Scientist: The target is a GNAT family acetyltransferase from a Chloroflexota bacterium: MDCRLKISVRPFTEEDYDSVITLWEKIFPGALPHNNPARDLRTRREVPSELFLVAIGEGRILGTVMAGLDGQQGWVYYLGVDPSFRRQGIGTSLMKRVEARLREMGCLELHLQIWASKAEVQAFYENLGYVSEGRQTMGKRL

The starting minibinder is: MSAAERLIEIIKNADDEQLDEAIDEFIEIFREEGQATDEIVEAFKLLIDKLGEERAGYFDMRLYLEFGPQALMKLYFNL

The predicted pose of the binder on its target:
């Protein structure tokens, strides 16, 4: 069967919240606190939907990217992809869409942090045009 | 001694379970204070350094969802 995974990328909406938390729990199964994650909904502020994107495939949220912009300097805070769906272009699709949106908003430089330097993570961002800036930071002129 | 200063002392010697509790406590302290004071930024940086990749990613996500991207820029970069 020649089935290619179809991915669409769109802004996060509030109806996505439970699905995003479920994805997050799958990405970090051993790192989540014991506390009830639904409690955090009571204090949530609106997040700019233009820079919080979800990737959808097979009717599910398979990835997220969270970014911010201050003036002309942007930052990616998290790119997460369902571990069962890695290496299918989901991360690339998310990064390209968020970069395009940031460029439209006037972002000139986009930065991100890599807490653990692994060759595959660094190579992934290098293939997207990012360069190391030292101290686990990578950046790209937009 | 402020709540953030007490949290700093807790973080210095925390085990993994205490680090999980420190995330929740940091969020409460930051929400109550409403701004990134020097002690809050210090607590944040110490906590991020101690958490390791997965917990730090979780902490970033919670802060983003709770307070938005501008709060994270202030905590990371003193903006």
């Amino acid at each position: 069967m020649d089935c290619r995974l179809k991915i669409s990328v769109r802004p996060f909406t509030e109806e996505d919240y439970d699905s995003v938390i479920t994805l997050w729990e799958k990405i970090f199964p051993g790192a989540l606190p014991h506390n009830n994650p639904a409690r955090d909904l009571r204090t949530r502020r609106e997040v700019p939907s233009e820079l919080f994107l979800v990737a959808i495939g097979e009717g599910r949220i398979l990835g997220t990217v969270m970014a911010g912009l201050d003036g002309q300097q942007g930052w990616v805070y998290y790119l997460g992809v369902d571990p069962s769906f890695r290496r299918q272009g989901i991360g690339t699709s998310l990064m390209k869409r968020v970069e395009a949106r940031l460029r439209e908003m006037g972002c000139l430089e986009l930065h991100l942090q890599i807490w653990a330097s692994k060759a595959e993570v660094q190579a992934f961002y290098e293939n997207l045009g990012y360069v190391s800036e030292g101290r686990q930071t990578m950046g790209k002129r937009l | 001694m402020s709540a953030a200063e007490r949290l700093i002392e807790i973080i210095k010697n925390a085990d993994d379970e205490q680090l999980d509790e420190a995330i929740d406590e940091f969020i409460e302290i930051f929400r109550e204070e409403g701004q990134a004071t020097d002690e809050i930024v210090e607590a944040f940086k110490l906590l991020i350094d101690k958490l390791g990749e997965e917990r730090a990613g979780y902490f970033d996500m919670r802060l983003y969802l709770e307070f938005g991207p501008q709060a994270l820029m202030k905590l990371y970069f003193n903006l």

Colleague: All structures and binding effects here are predictions from modelled interfaces, not measurements.

Scientist: What does E53Q+Y58N+R62I+E66D do? The binder's Glu53 rests on target Trp115 and Tyr58 on Leu32 and Pro33, while Arg62 grazes Asp40 and Glu66 grazes Asp40 and Arg44.

Colleague: It is expected to be a weaker binder, with no reliable placement on the target. Losing the Tyr58 ring may matter, but the mutations can't be separated.

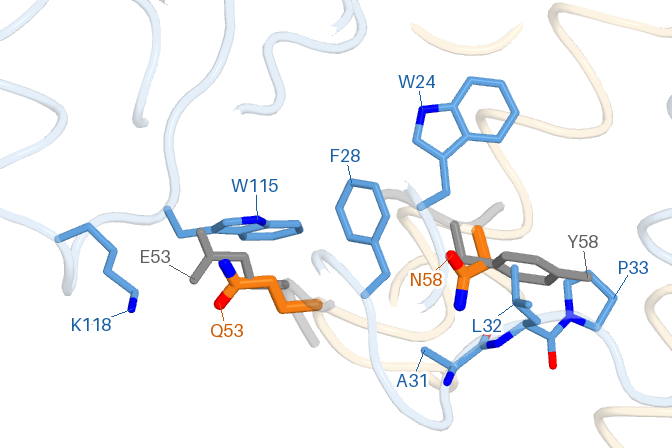
Y58N and E53Q near target Leu32, Pro33 and Trp115, with old side chains gray, new ones orange and target residues blue. The close-ups each come from a single predicted structure, whose polar contacts are dashed; some don't hold up in repeat predictions, and the text doesn't count them.

Scientist: And I48A? Ile48, in the binder's third helix, leans on target Trp115.

Colleague: This mutant is expected to be a stronger binder and becomes the incumbent. Ala48 still touches Trp115, and binder Met73 now reaches target Gly68 and Leu69. Perhaps the smaller side chain lets the binder settle closer.

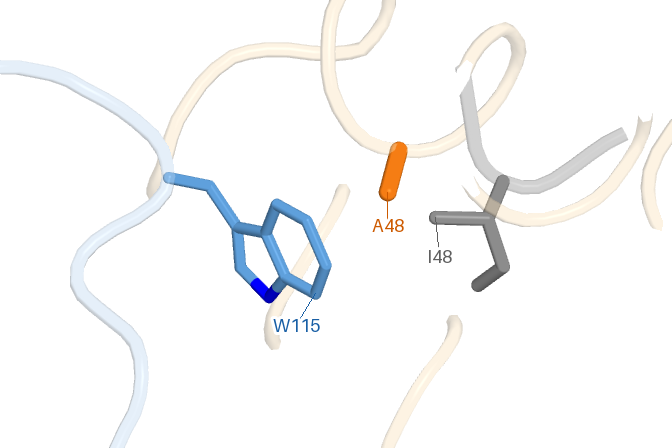
I48A beside target Trp115.

Scientist: What about E53D+M73Y+N78Q on top? Glu53 now touches target Ala116, Met73 covers Gly68 through Asp70, Trp75 and Tyr77, and Asn78 has no lasting contact.

Colleague: A much stronger binder is expected, so all three carry forward. Asp53 forms a salt bridge with target Lys118, Tyr73 lies against Asp70 and Gln73, and binder Leu79 reaches Gln113 and Trp115. Gln78 stays free. The charge pair may help, though no mutation is isolated.

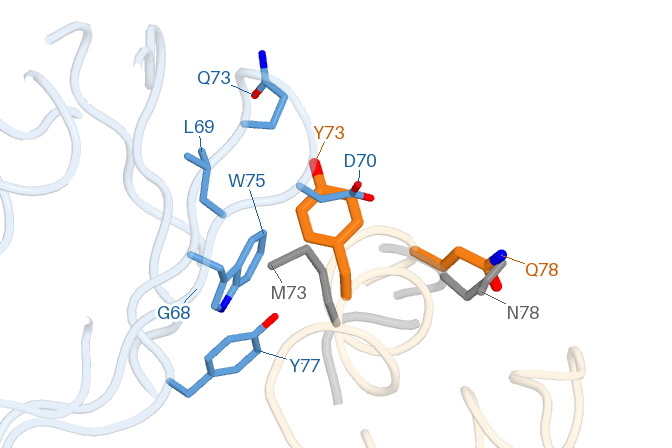
M73Y and N78Q, with target Asp70, Gln73, Trp75 and Tyr77.

Scientist: Next is D20V+E54K+Y58W. Asp20 brushes target Asn35, and Glu54 brushes Phe28 and Arg86. Tyr58 sits against Phe28 and Asn35, hydrogen-bonding to the latter's backbone.

Colleague: It is expected to be a much weaker binder. Val20 and Lys54 make no lasting contact, Trp58 moves to target Ala31, and binder Phe44, Ala56 and Asp60 lose their hold on Trp115. The bulkier ring may fit poorly, or target Arg86 may repel the lysine.

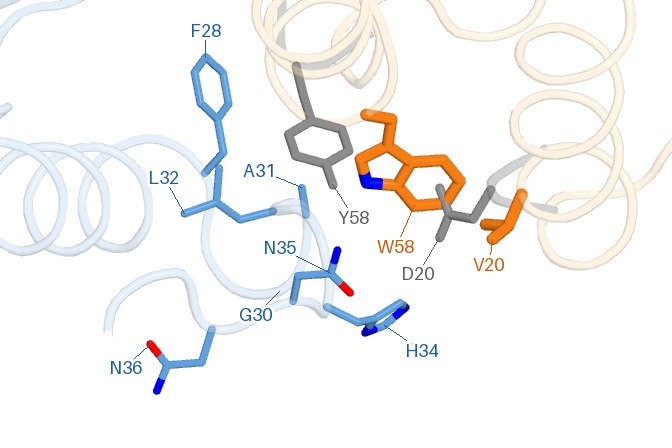
Y58W and D20V near target Phe28, Ala31 and Asn35.

Scientist: How does E25R+D60N+F77R fare? Glu25 is off the interface, Asp60 hydrogen-bonds to target Trp115, and Phe77 skims Trp75.

Colleague: Predicted binding is about unchanged, and the incumbent stays. Asn60 rests on Trp115 without the hydrogen bond, suggesting that bond is dispensable. Arg25 remains clear of the target, and Arg77 still only skims it.

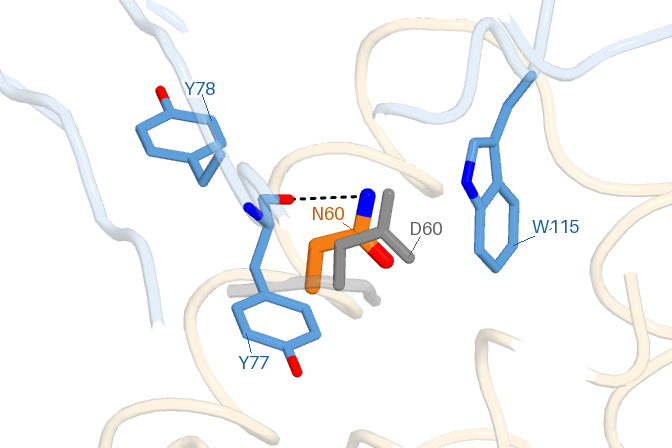
D60N among target Tyr77, Tyr78 and Trp115.

Scientist: And Y64I alone? Tyr64, in the fourth helix, nestles among target Val47, Met66, Ala67 and Tyr77, with a hydrogen bond to the Ala67 backbone.

Colleague: Expect a far weaker binder, with no trustworthy pose. Isoleucine is hydrophobic too, but this site probably needs tyrosine's flat ring, its reach or its hydroxyl.

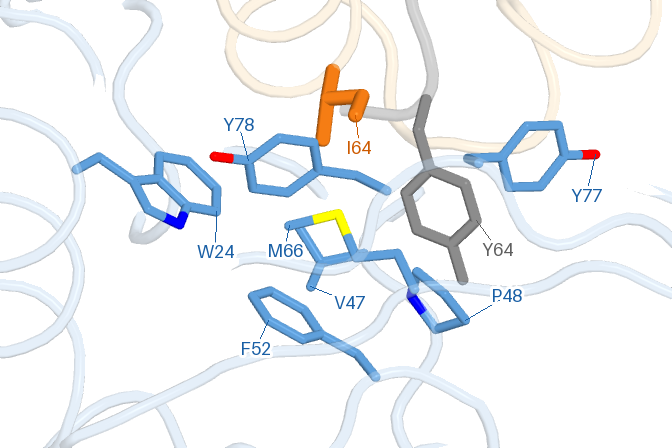
Y64I with target Val47, Met66 and Tyr77.

Scientist: What of M61Q+Y64V+P69L? Tyr64 sits as before. Met61 fits among target Trp24, Phe28, Met66 and Tyr78. Pro69 touches Pro48, Gly68 and Tyr77, which also bonds to its backbone.

Colleague: This is expected to be a much weaker binder, again without a convincing pose. Losing Tyr64 could suffice, so we learn little about the others, although polar glutamine seems ill suited to Met61's greasy surroundings.

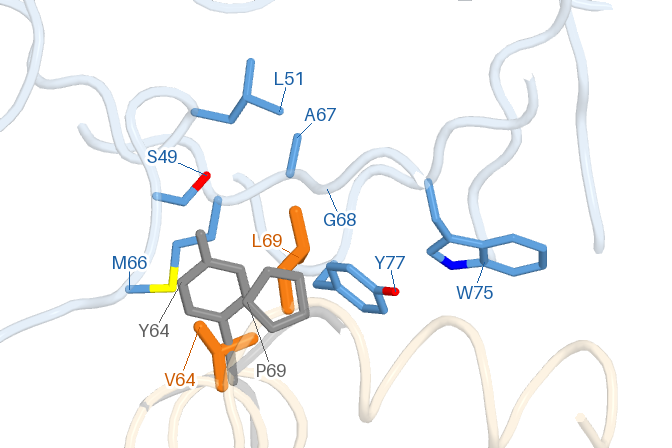
P69L and Y64V laid onto the earlier design's pose, near target Met66, Ala67, Gly68 and Tyr77.

Scientist: Does E21Y matter? Glu21, in the second helix, has no regular partner on the target.

Colleague: It is expected to be a comparable binder and isn't kept. Binder Tyr58 regains target Leu32, but Tyr21 finds no partner, so its ring presumably adds nothing.

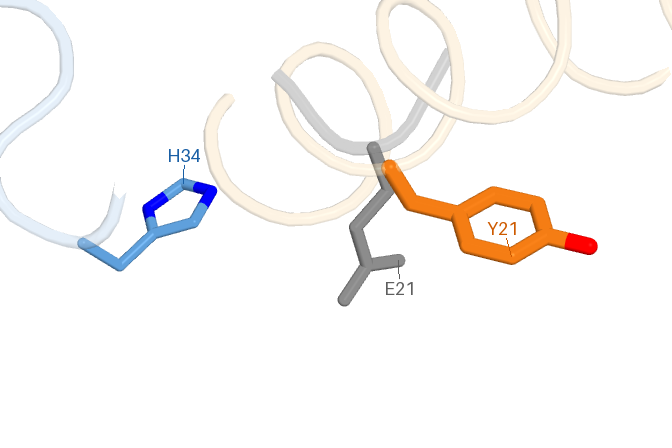
E21Y with target His34.

Scientist: And F44T? Phe44, in the third helix, presses against target Trp115.

Colleague: The expectation is a far weaker binder, lacking any dependable pose. Small, polar threonine probably cannot cover the indole as phenylalanine does, and it may also loosen the binder's own core.

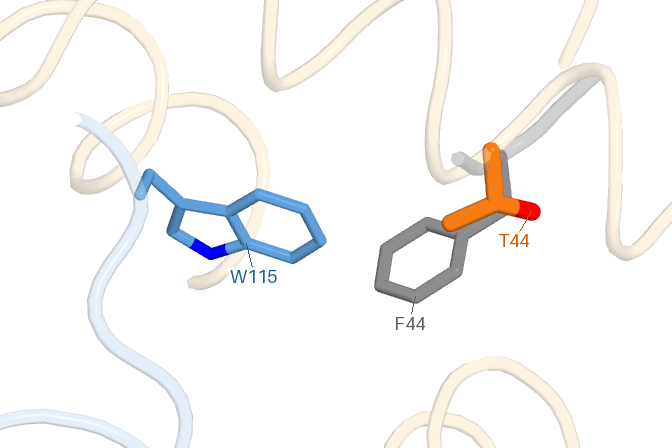
F44T beside target Trp115.

Scientist: Consider D53N+Y58D+P69A. Asp53 touches target Ala116 and pairs with Lys118, Tyr58 lies on Phe28 and Asn35, and Pro69 meets Pro48, Gly68 and Tyr77.

Colleague: It is expected to be a much weaker binder, and its placement is uncertain. A charge pair, an aromatic ring and a rigid proline go together, and any of them could be responsible.

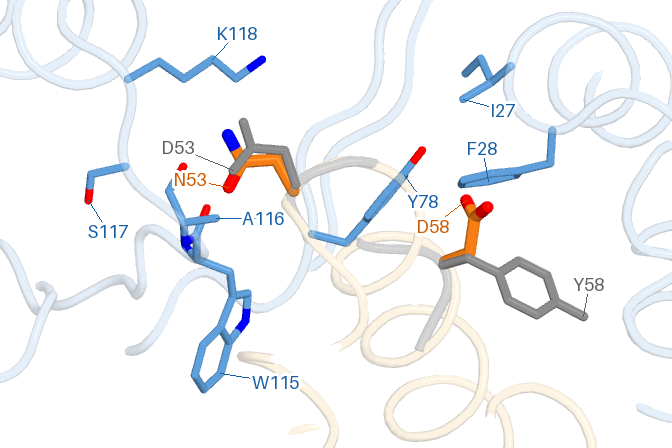
D53N and Y58D laid onto the earlier design's pose, near target Phe28, Ala116 and Lys118.

Scientist: What about reversing a charge with R62E? Arg62 forms a salt bridge with target Asp40 and a hydrogen bond with Asn35.

Colleague: A weaker binder is expected. Glu62 pairs with target Arg39 instead, which apparently doesn't compensate. The neighbouring Asp40 likely favors a positive partner.

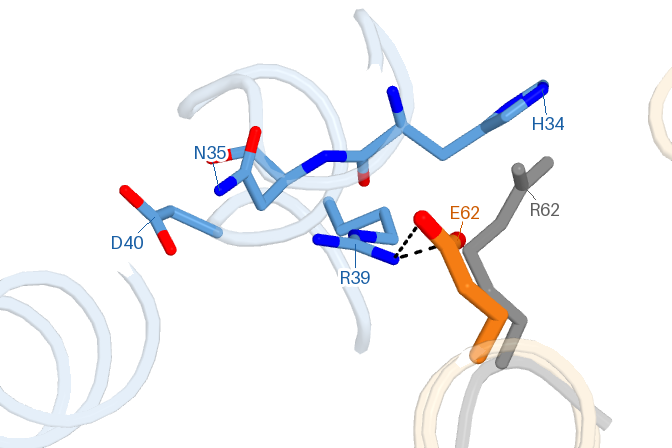
R62E with target Asn35, Arg39 and Asp40.

Scientist: Then I11L+E21A+D60N+K74Q? Of these binder residues, only Asp60 holds the target, through its hydrogen bond to Trp115.

Colleague: This one is expected to be a stronger binder and takes over as incumbent. Asn60 only grazes target Tyr77 and Trp115, and the other three remain off the interface. Binder Asp49 gains Trp115, Tyr58 gains Leu32 and Tyr73 gains Trp75, but other contacts vanish, so the cause is unclear.

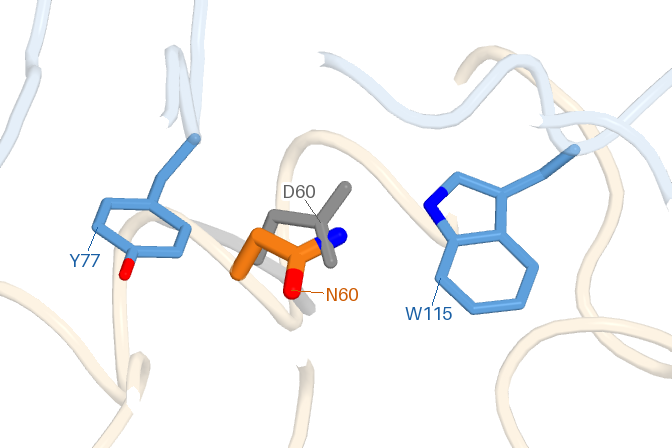
D60N near target Tyr77 and Trp115.

Scientist: How about A56I+Y64A+L72F+L79V? Ala56 and Leu79 touch target Trp115, and Leu72 touches Tyr77. Tyr64 now contacts Pro48, Met66, Ala67 and Tyr77, hydrogen-bonding to Ser49 and Ala67.

Colleague: It is expected to be a far weaker binder, and the pose shifts. Ala64 retains only target Tyr77, and Val79 lets go. Ile56 keeps Trp115 and Phe72 adds Trp75. Losing Tyr64 is the likeliest cause, given Y64I.

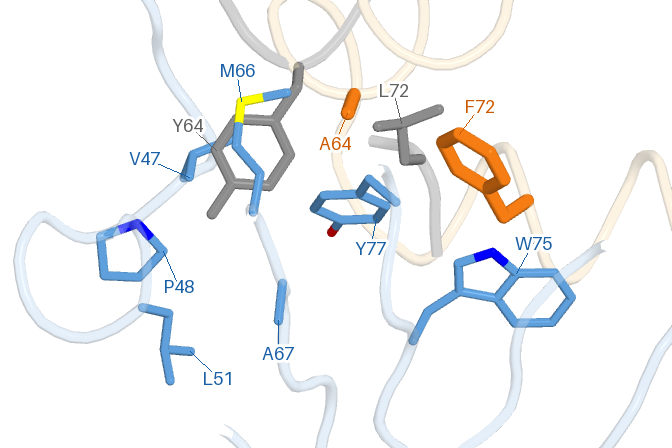
Y64A and L72F with target Pro48, Met66, Trp75 and Tyr77.

Scientist: And E25R+F77R+L79Q? Glu25 and Phe77 have no persistent target contact, while Leu79, at the binder's end, lies on Trp115.

Colleague: The mutant is expected to be a stronger binder and becomes the incumbent. None of the new side chains holds the target, but binder Tyr76 now meets Trp115 and Gln78 hydrogen-bonds to Arg135. The tail may sit better. Both arginines appeared earlier in a neutral mutant, which hints at L79Q, though the background differed.

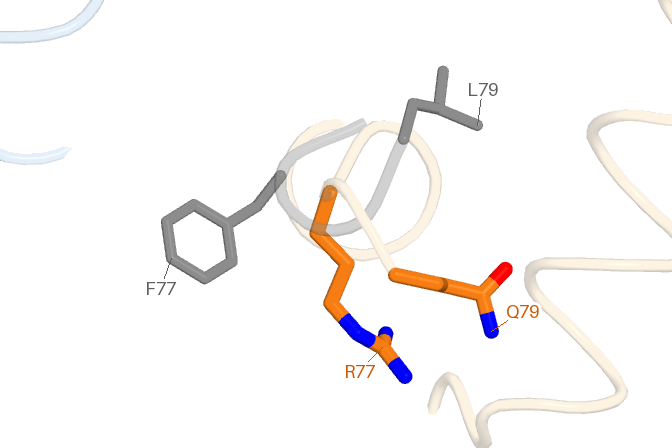
L79Q and F77R, with the old binder laid onto the new pose and no target residue close enough to draw.

Scientist: What happens with G52D+Y58F+R62N? Gly52 brushes target Trp115 and Ala116, Tyr58 rests on Phe28 and Leu32, and Arg62 pairs with Asp40.

Colleague: A much weaker binder is expected. Asp52 makes no lasting contact, Phe58 keeps target Phe28 but trades Leu32 for Asn35 through Pro37, and Asn62 loses the salt bridge. That loss echoes R62E, though removing a flexible loop glycine or the tyrosine hydroxyl could also hurt.

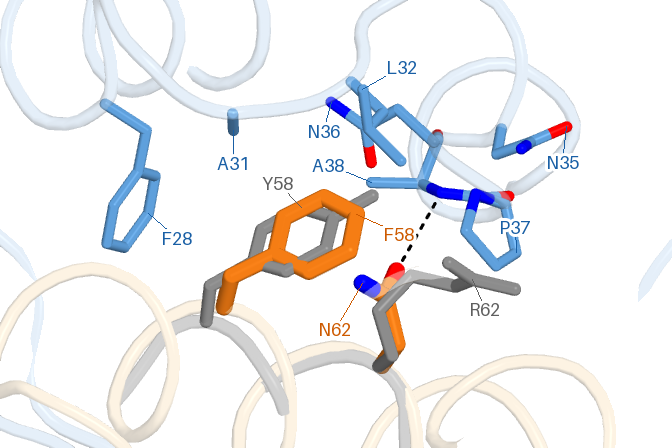
Y58F and R62N near target Phe28, Leu32, Asn35 and Pro37.

Scientist: And L65F? Leu65 occupies a pocket of target Trp24, Leu41, Phe52 and Met66, and its backbone hydrogen-bonds to Arg44.

Colleague: It is expected to be a far weaker binder. Phe65 touches the same pocket plus target Tyr17, but the Arg44 bond disappears, and binder Tyr64 stops packing against Ala67. The ring probably crowds the pocket and displaces its neighbours, so touching more needn't mean fitting better.

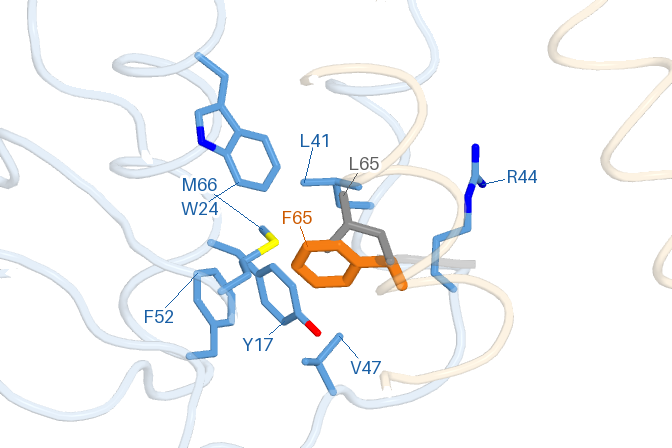
L65F among target Tyr17, Trp24, Leu41, Phe52 and Met66.

Scientist: What does K45R+D53A+E54I do? Lys45 is free, Asp53 now only skims target Trp115 and Ala116, and Glu54 lies against Phe28.

Colleague: Expect a much weaker binder. Ala53 and Ile54 keep those contacts, but Arg45 approaches target Arg135, which loses its bond to binder Gln78. Repulsion is plausible, as is a cost from removing two acids near target Lys118 and Arg86.

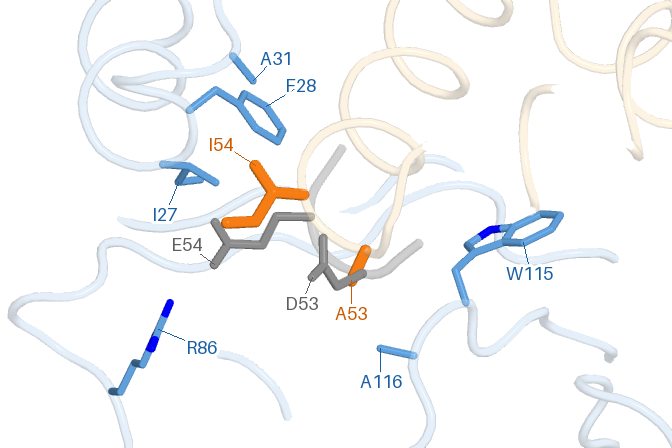
E54I and D53A with target Phe28, Arg86, Trp115 and Ala116.

Scientist: How does N60W+M61I+Y76L compare? Asn60 grazes target Tyr77 and Trp115, Met61 sits among Trp24, Phe28, Met66 and Tyr78, and Tyr76 spans Trp75, Tyr77, Gln113 and Trp115.

Colleague: It is expected to be a much weaker binder. Trp60 presses on target Tyr77 and Trp115, Ile61 adds Pro37, and Leu76 loses Trp115. Added bulk, branching or the lost ring might be at fault, but the contacts don't settle it.

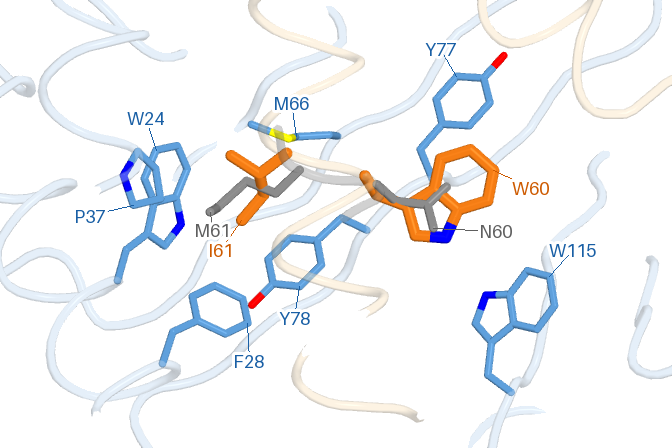
M61I and N60W with target Trp24, Phe28, Tyr77 and Trp115.

Scientist: And E66Y+F67L+L72M? Glu66 sits near the like-charged target Asp40, with its backbone bonded to Arg44. Phe67 brushes Arg44, and Leu72 touches Tyr77.

Colleague: This is expected to be a weaker binder. Tyr66 hydrogen-bonds to target Asp40, Leu67 brushes Glu46, and Met72 keeps Tyr77. The bonds from binder position 66 to Arg44 and from Gln78 to Arg135 disappear, perhaps outweighing any relief from repulsion.

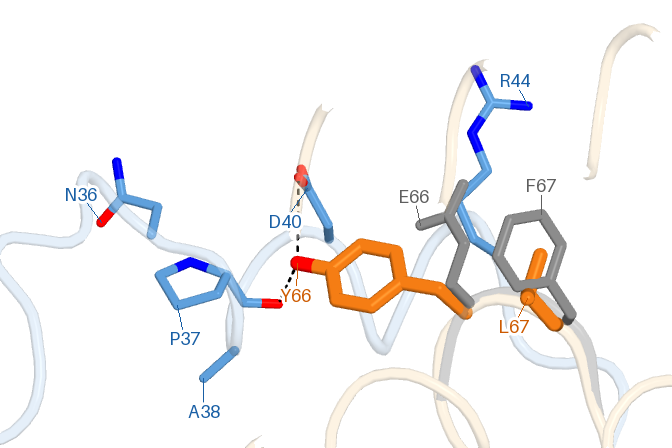
E66Y and F67L near target Asp40 and Arg44.

Scientist: Which design is best overall?

Colleague: The incumbent carrying I11L+E21A+E25R+I48A+E53D+D60N+M73Y+K74Q+F77R+N78Q+L79Q. It is expected to be a much stronger binder than the start, with a confidently modelled interface: MSAAERLIEILKNADDEQLDAAIDRFIEIFREEGQATDEIVEAFKLLADKLGDERAGYFNMRLYLEFGPQALYQLYRQQ

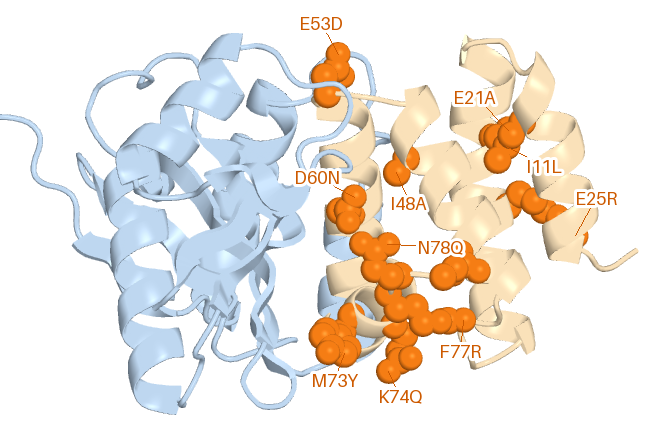
The whole final complex, target pale blue and binder pale orange, with side chains that differ from the start as orange spheres.

Scientist: So what does this target want?

Colleague: The predictions favor a closely fitted fourth helix. The binder needs tyrosine at 64, against target Met66 and Tyr77 and bonded to the Ala67 backbone. It needs leucine rather than phenylalanine at 65, in the Trp24 pocket, and a positive arginine at 62, facing Asp40. Around target Trp115, the predictions favor phenylalanine at binder position 44 and a small alanine at 48.

Evidence from combined mutations is less certain, but it supports keeping the binder's Tyr58 and Met61 against target Phe28, acids at 53 and 54, Tyr73 and Tyr76 beside target Trp75, and a polar tail with Gln78 reaching target Arg135. Avoid shrinking the aromatic anchors at 44 and 64, enlarging side chains in filled pockets, or reversing the charge at 62.